The target is a dehydrogenase from Spongiibacteraceae.

Target sequence: MQSRNEYFYQLFSELQKQCKDKVAGHLGHSEESNEQLLNDLDTLLKQFGQKTDYVDLGGDILQRIISHYPDITPLMHRDLLWFCGGQCLHYLGDEELERYQLIEERYFQAEAANYREIRAQAFGMH

Starting nanobody, numbered sequentially: QVQLQESGGGLVQPGGSLRLSCAASGTIFSLLVLGWYRQAPGKERELVASIGRRGRAYYAESVEGRFTISRDNVKNTLYLQMNSLKPEDTAMYYCRDIQSQSWGQGTQVTVSS

Predicted structure:
């Protein structure tokens, strides 16, 4: 069983690993910018699932990556844009949004469902 | 945080019509993926209709042809037009932002002679 929160926590954890790997020695960014990015990701993961504004922080992180880290952007899982919502939804196409809507509707009905399996089915239905 | 408030419920005779409204604030409405859900006494909450940000709608089989979901991105309002109402449509109706899983407080619809 993988809950919705566990699924997205794992995706952010994978993003954190990618950021740590890519910012070391990166010529296009200041060390201060890289430290802020990594500190914010650490804060997000520590606050994940709590009654804080961690989702807003997540959205800020994703937009910062898109704007300033083009080498990391392709490694960022697009599901994170759905999770953070708000301005991040601008980056998603209508077909993607239909699939995410289907995932959430199925997850709501299924109770105790595996979010990863529902997501795989929705995007693999070709 | 998105905030949702439903209105427009009431008592109506079988065959009658109602229009539900859901006002949304606290986010960019035009980006939302929205739905109407309902819960009858003693039953699970169920999807009635949903609408994407460009207006593509999906309906539960039990309401297709009778209900119309729509959105007004100028007024930041989601609508559910309910025609040909049946006693089986009696429920608390909820507006939902599907992305954030946020719910409104609900509006009661009762279909009774």
């Amino acid at each position: 069983m993988q809950s919705r929160n566990e699924y997205f926590y794992q995706l952010f954890s994978e993003l954190q690993k990618q950021c740590k790997d890519k910012v070391a020695g990166h010529l296009g960014h200041s060390e201060e910018s890289n430290e802020q990015l990594l500190n914010d990701l650490d804060t997000l993961l520590k606050q994940f699932g709590q009654k804080t504004d961690y989702v807003d922080l997540g959205g800020d992180i994703l937009q910062r990556i898109i704007s300033h880290y083009p080498d990391i952007t392709p490694l960022m899982h697009r599901d994170l844009l759905w999770f953070c919502g708000g301005q991040c939804l601008h980056y998603l196409g209508d077909e993607e949004l239909e699939r995410y809507q289907l995932i959430e509707e199925r997850y709501f009905q299924a109770e105790a469902a595996n979010y990863r399996e529902i997501r795989a089915q929705a995007f693999g239905m070709h | 945080q998105v905030q949702l408030q439903e209105s427009g419920g009431g008592l109506v005779q079988p065959g009658g019509s109602l229009r539900l409204s859901c006002a949304a604030s606290g986010t960019i409405f035009s980006l939302l993926v929205l739905g109407w859900y309902r819960q009858a006494p003693g039953k699970e909450r169920e999807l009635v209709a949903s609408i994407g940000r460009r207006g593509r709608a999906y309906y539960a089989e039990s309401v297709e042809g009778r209900f119309t979901i729509s959105r007004d991105n100028v007024k930041n309002t989601l609508y559910l037009q309910m025609n040909s109402l049946k006693p089986e449509d009696t429920a608390m109706y909820y507006c939902r932002d599907i992305q954030s899983q946020s719910w409104g407080q609900g509006t009661q619809v009762t279909v009774s002679s």

All structures and binding effects here are inferred by computation rather than measured.

## Variant 1: I98K

Problem: The binder's Ile98, in CDR3, rests against target Gln101 and Glu104. With the starting design as the reference, would I98K be a gain or a loss for binding?

Solution: A predicted loss. The variant cannot be placed reliably on the target, so its contacts are unknown. Despite the nearby glutamate, this spot may prefer a hydrophobic side chain to a positive charge.

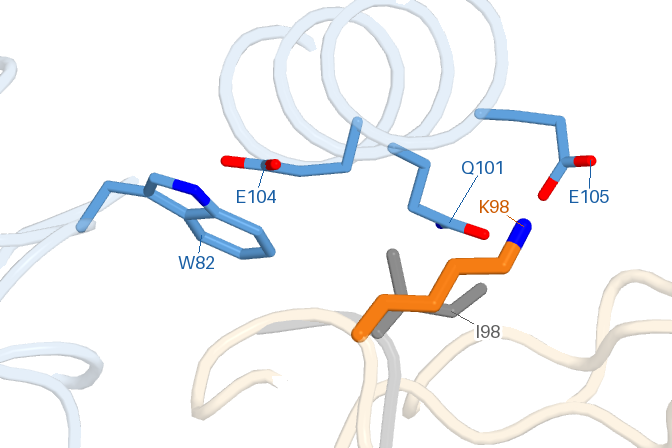
I98K, with the old side chain gray, the new one orange, and target Trp82, Gln101, Glu104 and Glu105 blue. Here and below, any dashes link polar atoms that lie close in one sampled model; the text follows the consensus of the predictions, so the two can differ.

## Variant 2: R96A

Problem: Arg96 in CDR3 grazes target Glu104 and Phe108. Does R96A improve or worsen binding?

Solution: Neither; the prediction looks neutral. Ala96 has no lasting contact, binder Tyr58 settles against target Glu105, and binder Gln101 leaves target Arg4. The arginine seems to contribute little.

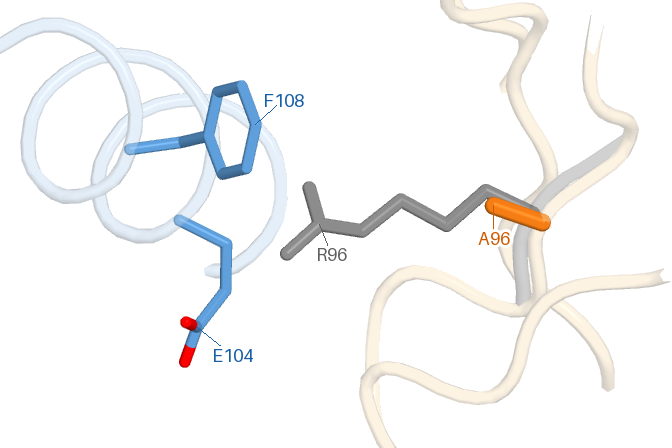
R96A beside target Glu104 and Phe108.

## Variant 3: L31E and I98A

Problem: Leu31 in CDR1 lies against target Leu89 and His90, and binder Ile98 against target Gln101 and Glu104. Your budget covers only variants that improve binding. Does L31E with I98A qualify?

Solution: It doesn't; predicted binding falls sharply, and no dependable complex emerges. Placing a charge against a hydrophobic patch or shortening residue 98 could each be costly.

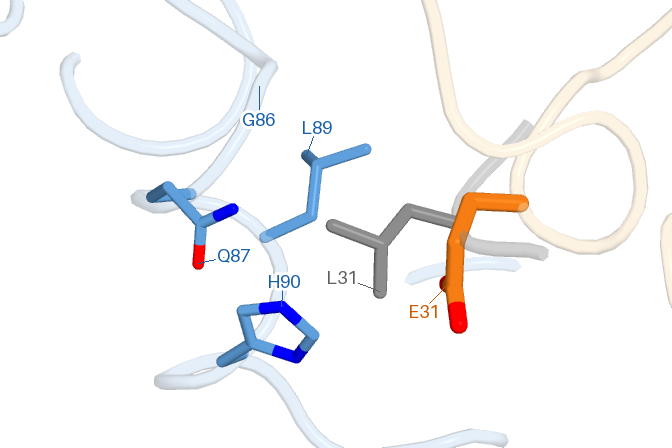
L31E beside target Gly86, Gln87, Leu89 and His90.

## Variant 4: R53G and I98V

Problem: Arg53 in CDR2 hydrogen-bonds to the target backbone at Leu89 and Leu92, forms a salt bridge with Asp94 and touches Leu97. Binder Ile98 meets target Gln101 and Glu104. Sort R53G with I98V into a bin: stronger binder, weaker binder, or no change.

Solution: No predicted change. Gly53 loses the arginine's contacts, and Val98 keeps only Glu104. The contacts do not explain why this costs so little.

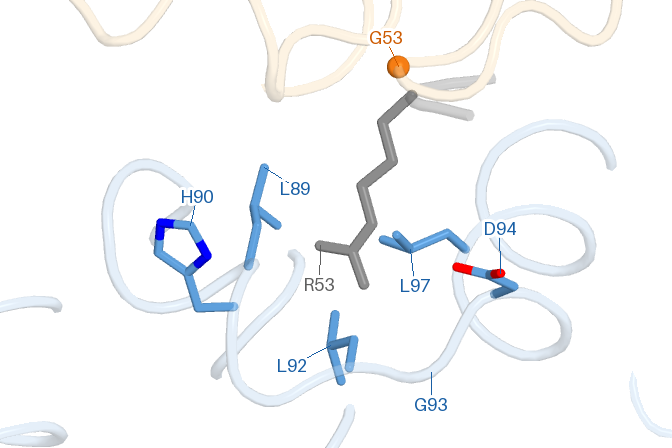
R53G beside target Leu89, Leu92, Asp94 and Leu97.

## Variant 5: T27S

Problem: Thr27 in CDR1 has no consistent partner on the target. Would T27S be a gain or a loss?

Solution: Neither one, as modelled. Ser27 is equally unengaged, so the missing methyl group probably matters little.

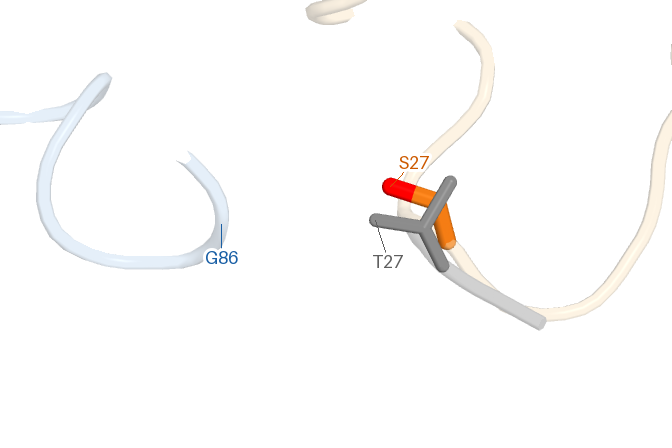
T27S near target Gly86.

## Variant 6: R54K and Y58N

Problem: In CDR2, Arg54 leans on target Asp94 and forms a salt bridge with it, while Tyr58 brushes target Glu98 and Gln101. Do R54K and Y58N together improve or worsen binding?

Solution: They improve predicted binding, and this variant becomes the reference. Lys54 touches Asp94 without the salt bridge, and Asn58 skims target Gln101 and Glu105. These contacts offer no clear explanation, and neither mutation can be credited alone.

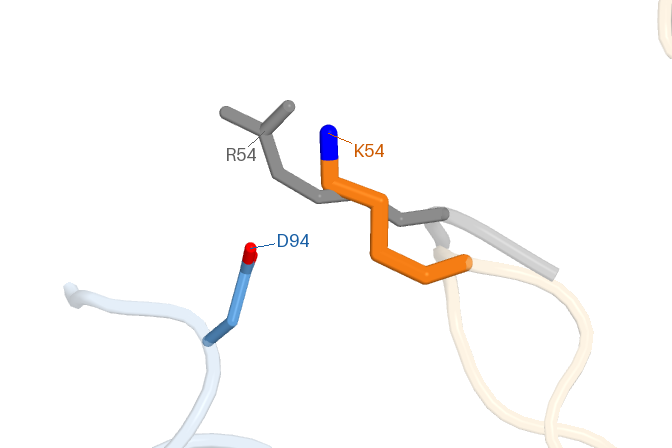
R54K beside target Asp94.

## Variant 7: T27Y and N58T

Problem: Binder Thr27 lacks a stable contact, and Asn58 only skims target Gln101 and Glu105. If you can afford only improvements, does T27Y with N58T qualify?

Solution: It doesn't; computed binding is flat. Tyr27 lies against target Gln87 and hydrogen-bonds to it, Thr58 bonds to target Glu105, and binder Lys54 gains a salt bridge to target Asp94. However, binder Arg45 leaves target Phe108, and binder Gln99 loses its bond to target Trp82. Gains and losses may cancel.

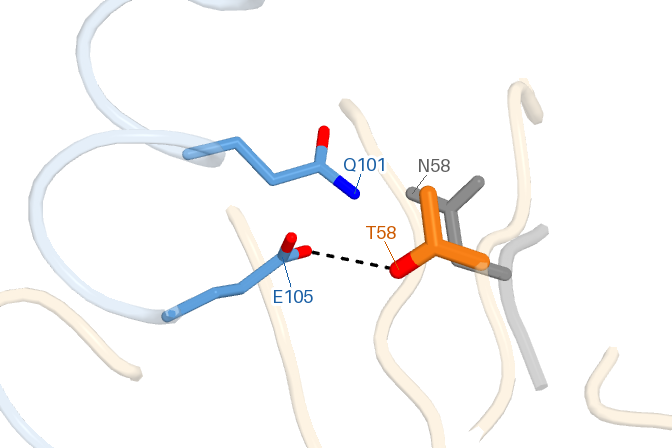
N58T beside target Gln101 and Glu105.

## Variant 8: N58P

Problem: N58P replaces the same lightly engaged binder asparagine, beside target Gln101 and Glu105. Which bin fits: stronger, weaker, or no change?

Solution: A stronger predicted binder, and the new reference, carrying Lys54 and Pro58. Proline brushes the same residues, while binder Arg56 loses its salt bridge to target Glu98. The contacts do not account for the gain; proline may stiffen the end of CDR2 in a useful shape.

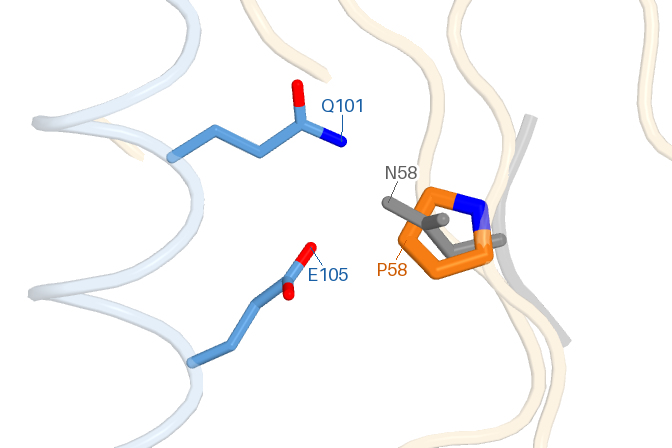
N58P beside target Gln101 and Glu105.

## Variant 9: T27S and V33A

Problem: In CDR1, Thr27 now grazes target Gly86, and Val33 sits against target Trp82 and Gln101. Would T27S with V33A be a gain or a loss?

Solution: A predicted loss. Ser27 is unengaged, and Ala33 keeps target Gln101 but misses Trp82. Binder Arg53 loses its bond to target Leu89, although binder Gln101 gains one to target Glu104. Since T27S alone was neutral earlier, the likelier cause is that alanine cannot reach the tryptophan.

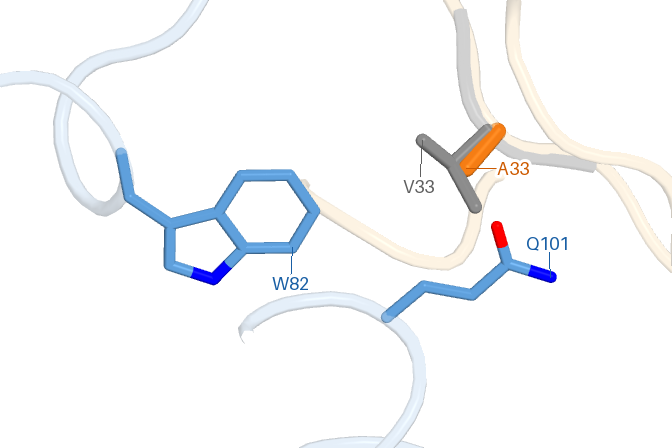
V33A beside target Trp82 and Gln101.

## Variant 10: R53K

Problem: Binder Arg53 bonds to the target backbone at Leu89 and Leu92, pairs with Asp94 and touches Leu97. Does R53K improve or worsen binding?

Solution: Neither; it is predicted to be neutral. Lys53 keeps the salt bridge and the Leu97 contact but drops the backbone bonds, which therefore appear dispensable.

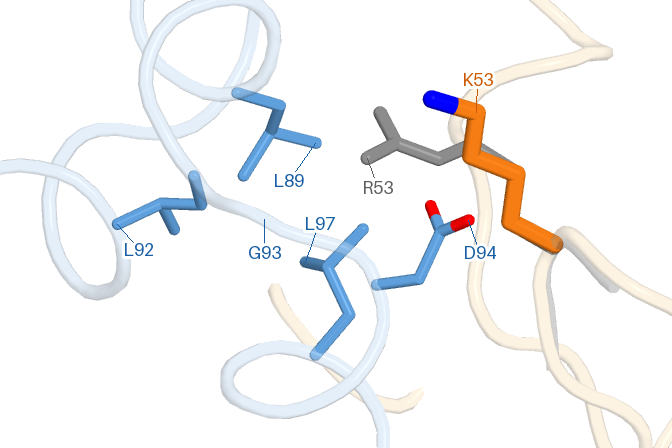
R53K beside target Leu89, Leu92, Asp94 and Leu97.

## Variant 11: L31N and R53W

Problem: Binder Leu31 covers target Leu89 and His90, while binder Arg53 reaches target Leu89, Leu92, Asp94 and Leu97. Does L31N with R53W qualify for a budget reserved for improvements?

Solution: It doesn't; expected binding drops steeply. Asn31 only grazes target Gly86, Leu89 and His90, and Trp53 retains just Leu97, although binder Arg96 now meets target Phe108. Position 53 has tolerated other mutations, casting suspicion on the loss of hydrophobic Leu31, but tryptophan's bulk could also hurt.

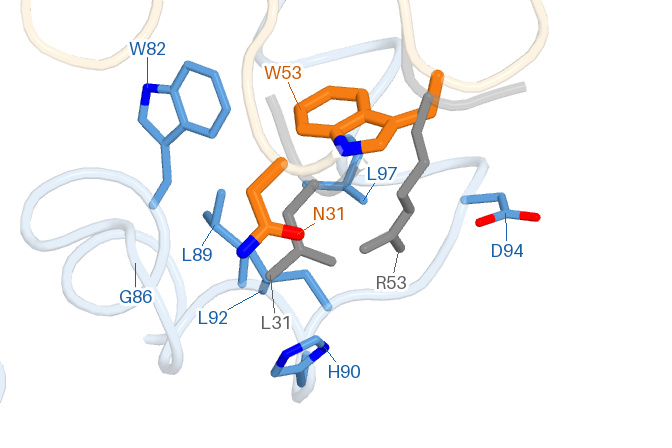
R53W and L31N with target Leu89, His90, Asp94 and Leu97.

## Variant 12: Q99D

Problem: Gln99 in CDR3 hydrogen-bonds to the target backbone at Trp82 and Phe83 and nestles against Trp82 and Gly85. Its own backbone bonds to target Arg4. Sort Q99D: stronger, weaker, or no change.

Solution: A much weaker predicted binder, with no trustworthy placement. Aspartate is shorter, is charged and cannot donate hydrogen bonds from its side chain, so it probably cannot replace the amide beside the target's backbone carbonyls.

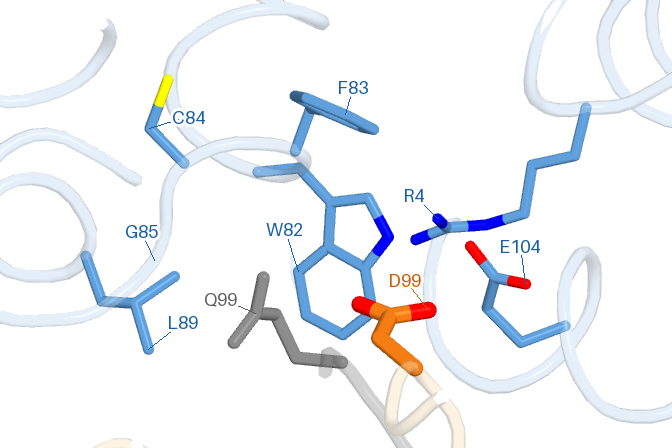
Q99D laid onto the reference's pose, with target Arg4, Trp82, Phe83 and Gly85.

## Variant 13: S50L

Problem: Ser50 in CDR2 hydrogen-bonds to target Gln101 and Glu105. Would S50L be a gain or a loss?

Solution: A large predicted loss, leaving the binder's position uncertain. Leucine lacks the hydroxyl for those bonds and may be too big for this polar spot.

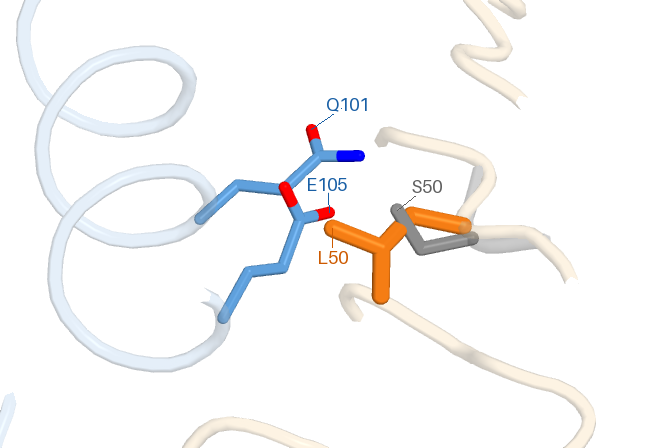
S50L laid onto the reference's pose, with target Gln101 and Glu105.

## Variant 14: S50H and K54H

Problem: Binder Ser50 bonds to target Gln101 and Glu105, and binder Lys54 forms a salt bridge with target Asp94. Do S50H and K54H improve or worsen binding?

Solution: They greatly worsen modelled binding. His50 presses against Gln101 and bonds to it but loses Glu105. His54 trades the salt bridge for a hydrogen bond, while binder Arg56 regains its bridge to target Glu98. Crowding at position 50 would agree with S50L, though K54H may share the blame.

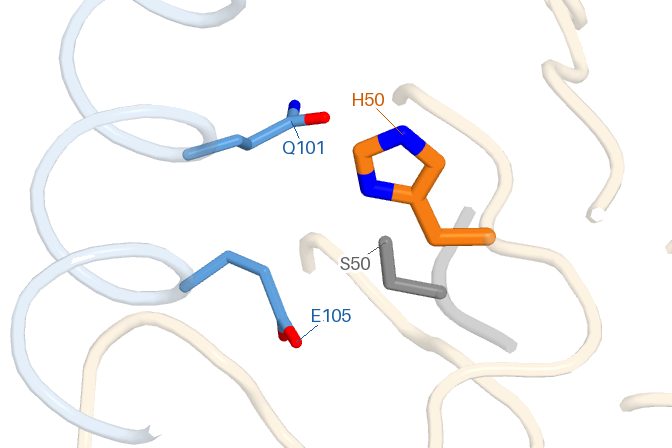
S50H beside target Gln101 and Glu105.

## Variant 15: A57T and Q99I

Problem: Ala57 in CDR2 makes no lasting contact, whereas binder Gln99 engages target Arg4, Trp82, Phe83 and Gly85. If only better binders are funded, does A57T with Q99I qualify?

Solution: It doesn't; predicted binding is far lower, and the complex is too uncertain to read. Losing the glutamine's amide is a plausible cause, as with Q99D, but A57T is untested alone.

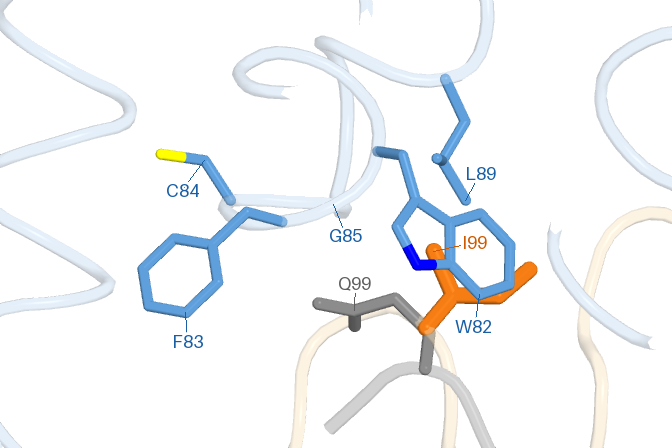
Q99I beside target Trp82, Phe83 and Gly85.

## Variant 16: G52D

Problem: Gly52 in CDR2 lightly contacts target Gln101. Where does G52D belong: stronger, weaker, or no change?

Solution: Weaker, by prediction. Asp52 lands near target Glu98, and the like charges probably repel. Binder Val33, Arg53 and Arg56 also lose contacts with target Trp82, Leu89 and Glu98, respectively, suggesting a wider disturbance.

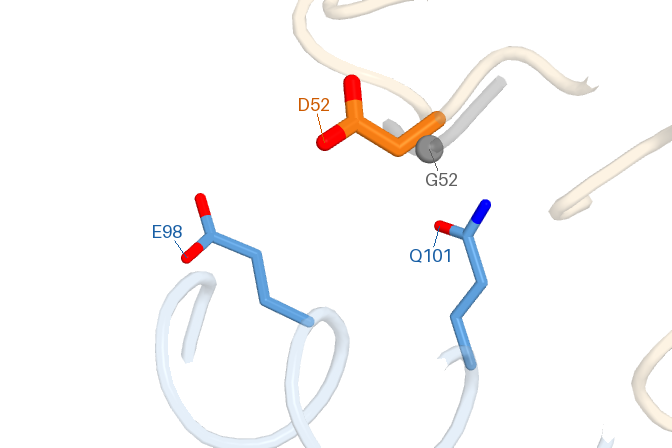
G52D beside target Glu98 and Gln101.

## Variant 17: I28S and I98L

Problem: Ile28 in CDR1 rests on target Gln87, and binder Ile98 now rests only on target Glu104. Would I28S with I98L be a gain or a loss?

Solution: A large predicted gain, and both mutations are kept. Ser28 has no stable contact, while Leu98 lies against both target Gln101 and Glu104. Leucine branches farther from the backbone and may fit their nonpolar stems better, but I28S could also contribute.

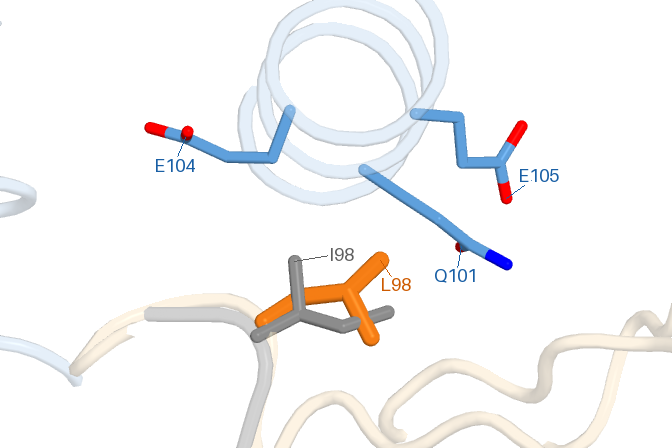
I98L beside target Gln101, Glu104 and Glu105.

## What the target wants

Variant 17 is the best design overall. It carries I28S, R54K, Y58P and I98L, is placed confidently on the target, and is predicted to bind far better than the start.

Final sequence: QVQLQESGGGLVQPGGSLRLSCAASGTSFSLLVLGWYRQAPGKERELVASIGRKGRAPYAESVEGRFTISRDNVKNTLYLQMNSLKPEDTAMYYCRDLQSQSWGQGTQVTVSS

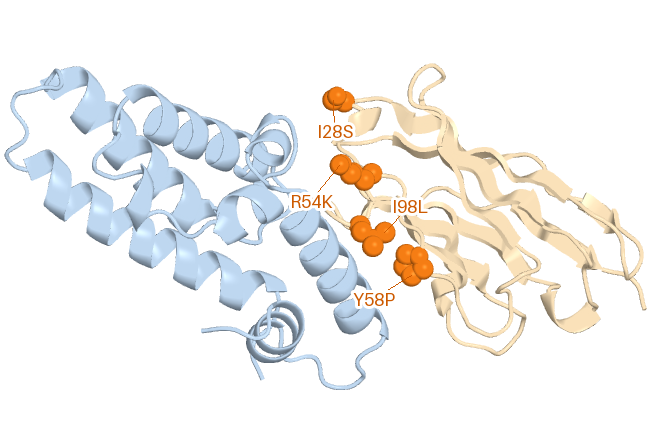
The final complex, with the target pale blue, the binder pale orange and side chains that differ from the start as orange spheres.

The predictions favor a binder with two well-fitted polar side chains: Gln99, whose amide reaches the target backbone at Trp82 and Phe83, and small Ser50, which bonds to target Gln101 and Glu105. Around them they favor medium-sized hydrophobic residues: Leu31 against target Leu89 and His90, Val33 against target Trp82, and Leu98, tested together with Ser28, against target Gln101 and Glu104. Proline is the preferred residue among those tried at binder position 58.

Positive CDR2 side chains complement target Asp94 and Glu98, although binder Arg53 appears replaceable. Framework Tyr37, Arg45 and Trp103 surround target Phe108, but their importance is untested.

The predictions argue against bulk at binder position 50, an acid at 52, lysine at 98 and replacing Gln99. Paired mutations suggest, less firmly, avoiding polar residues at 31 and a shorter side chain at 33.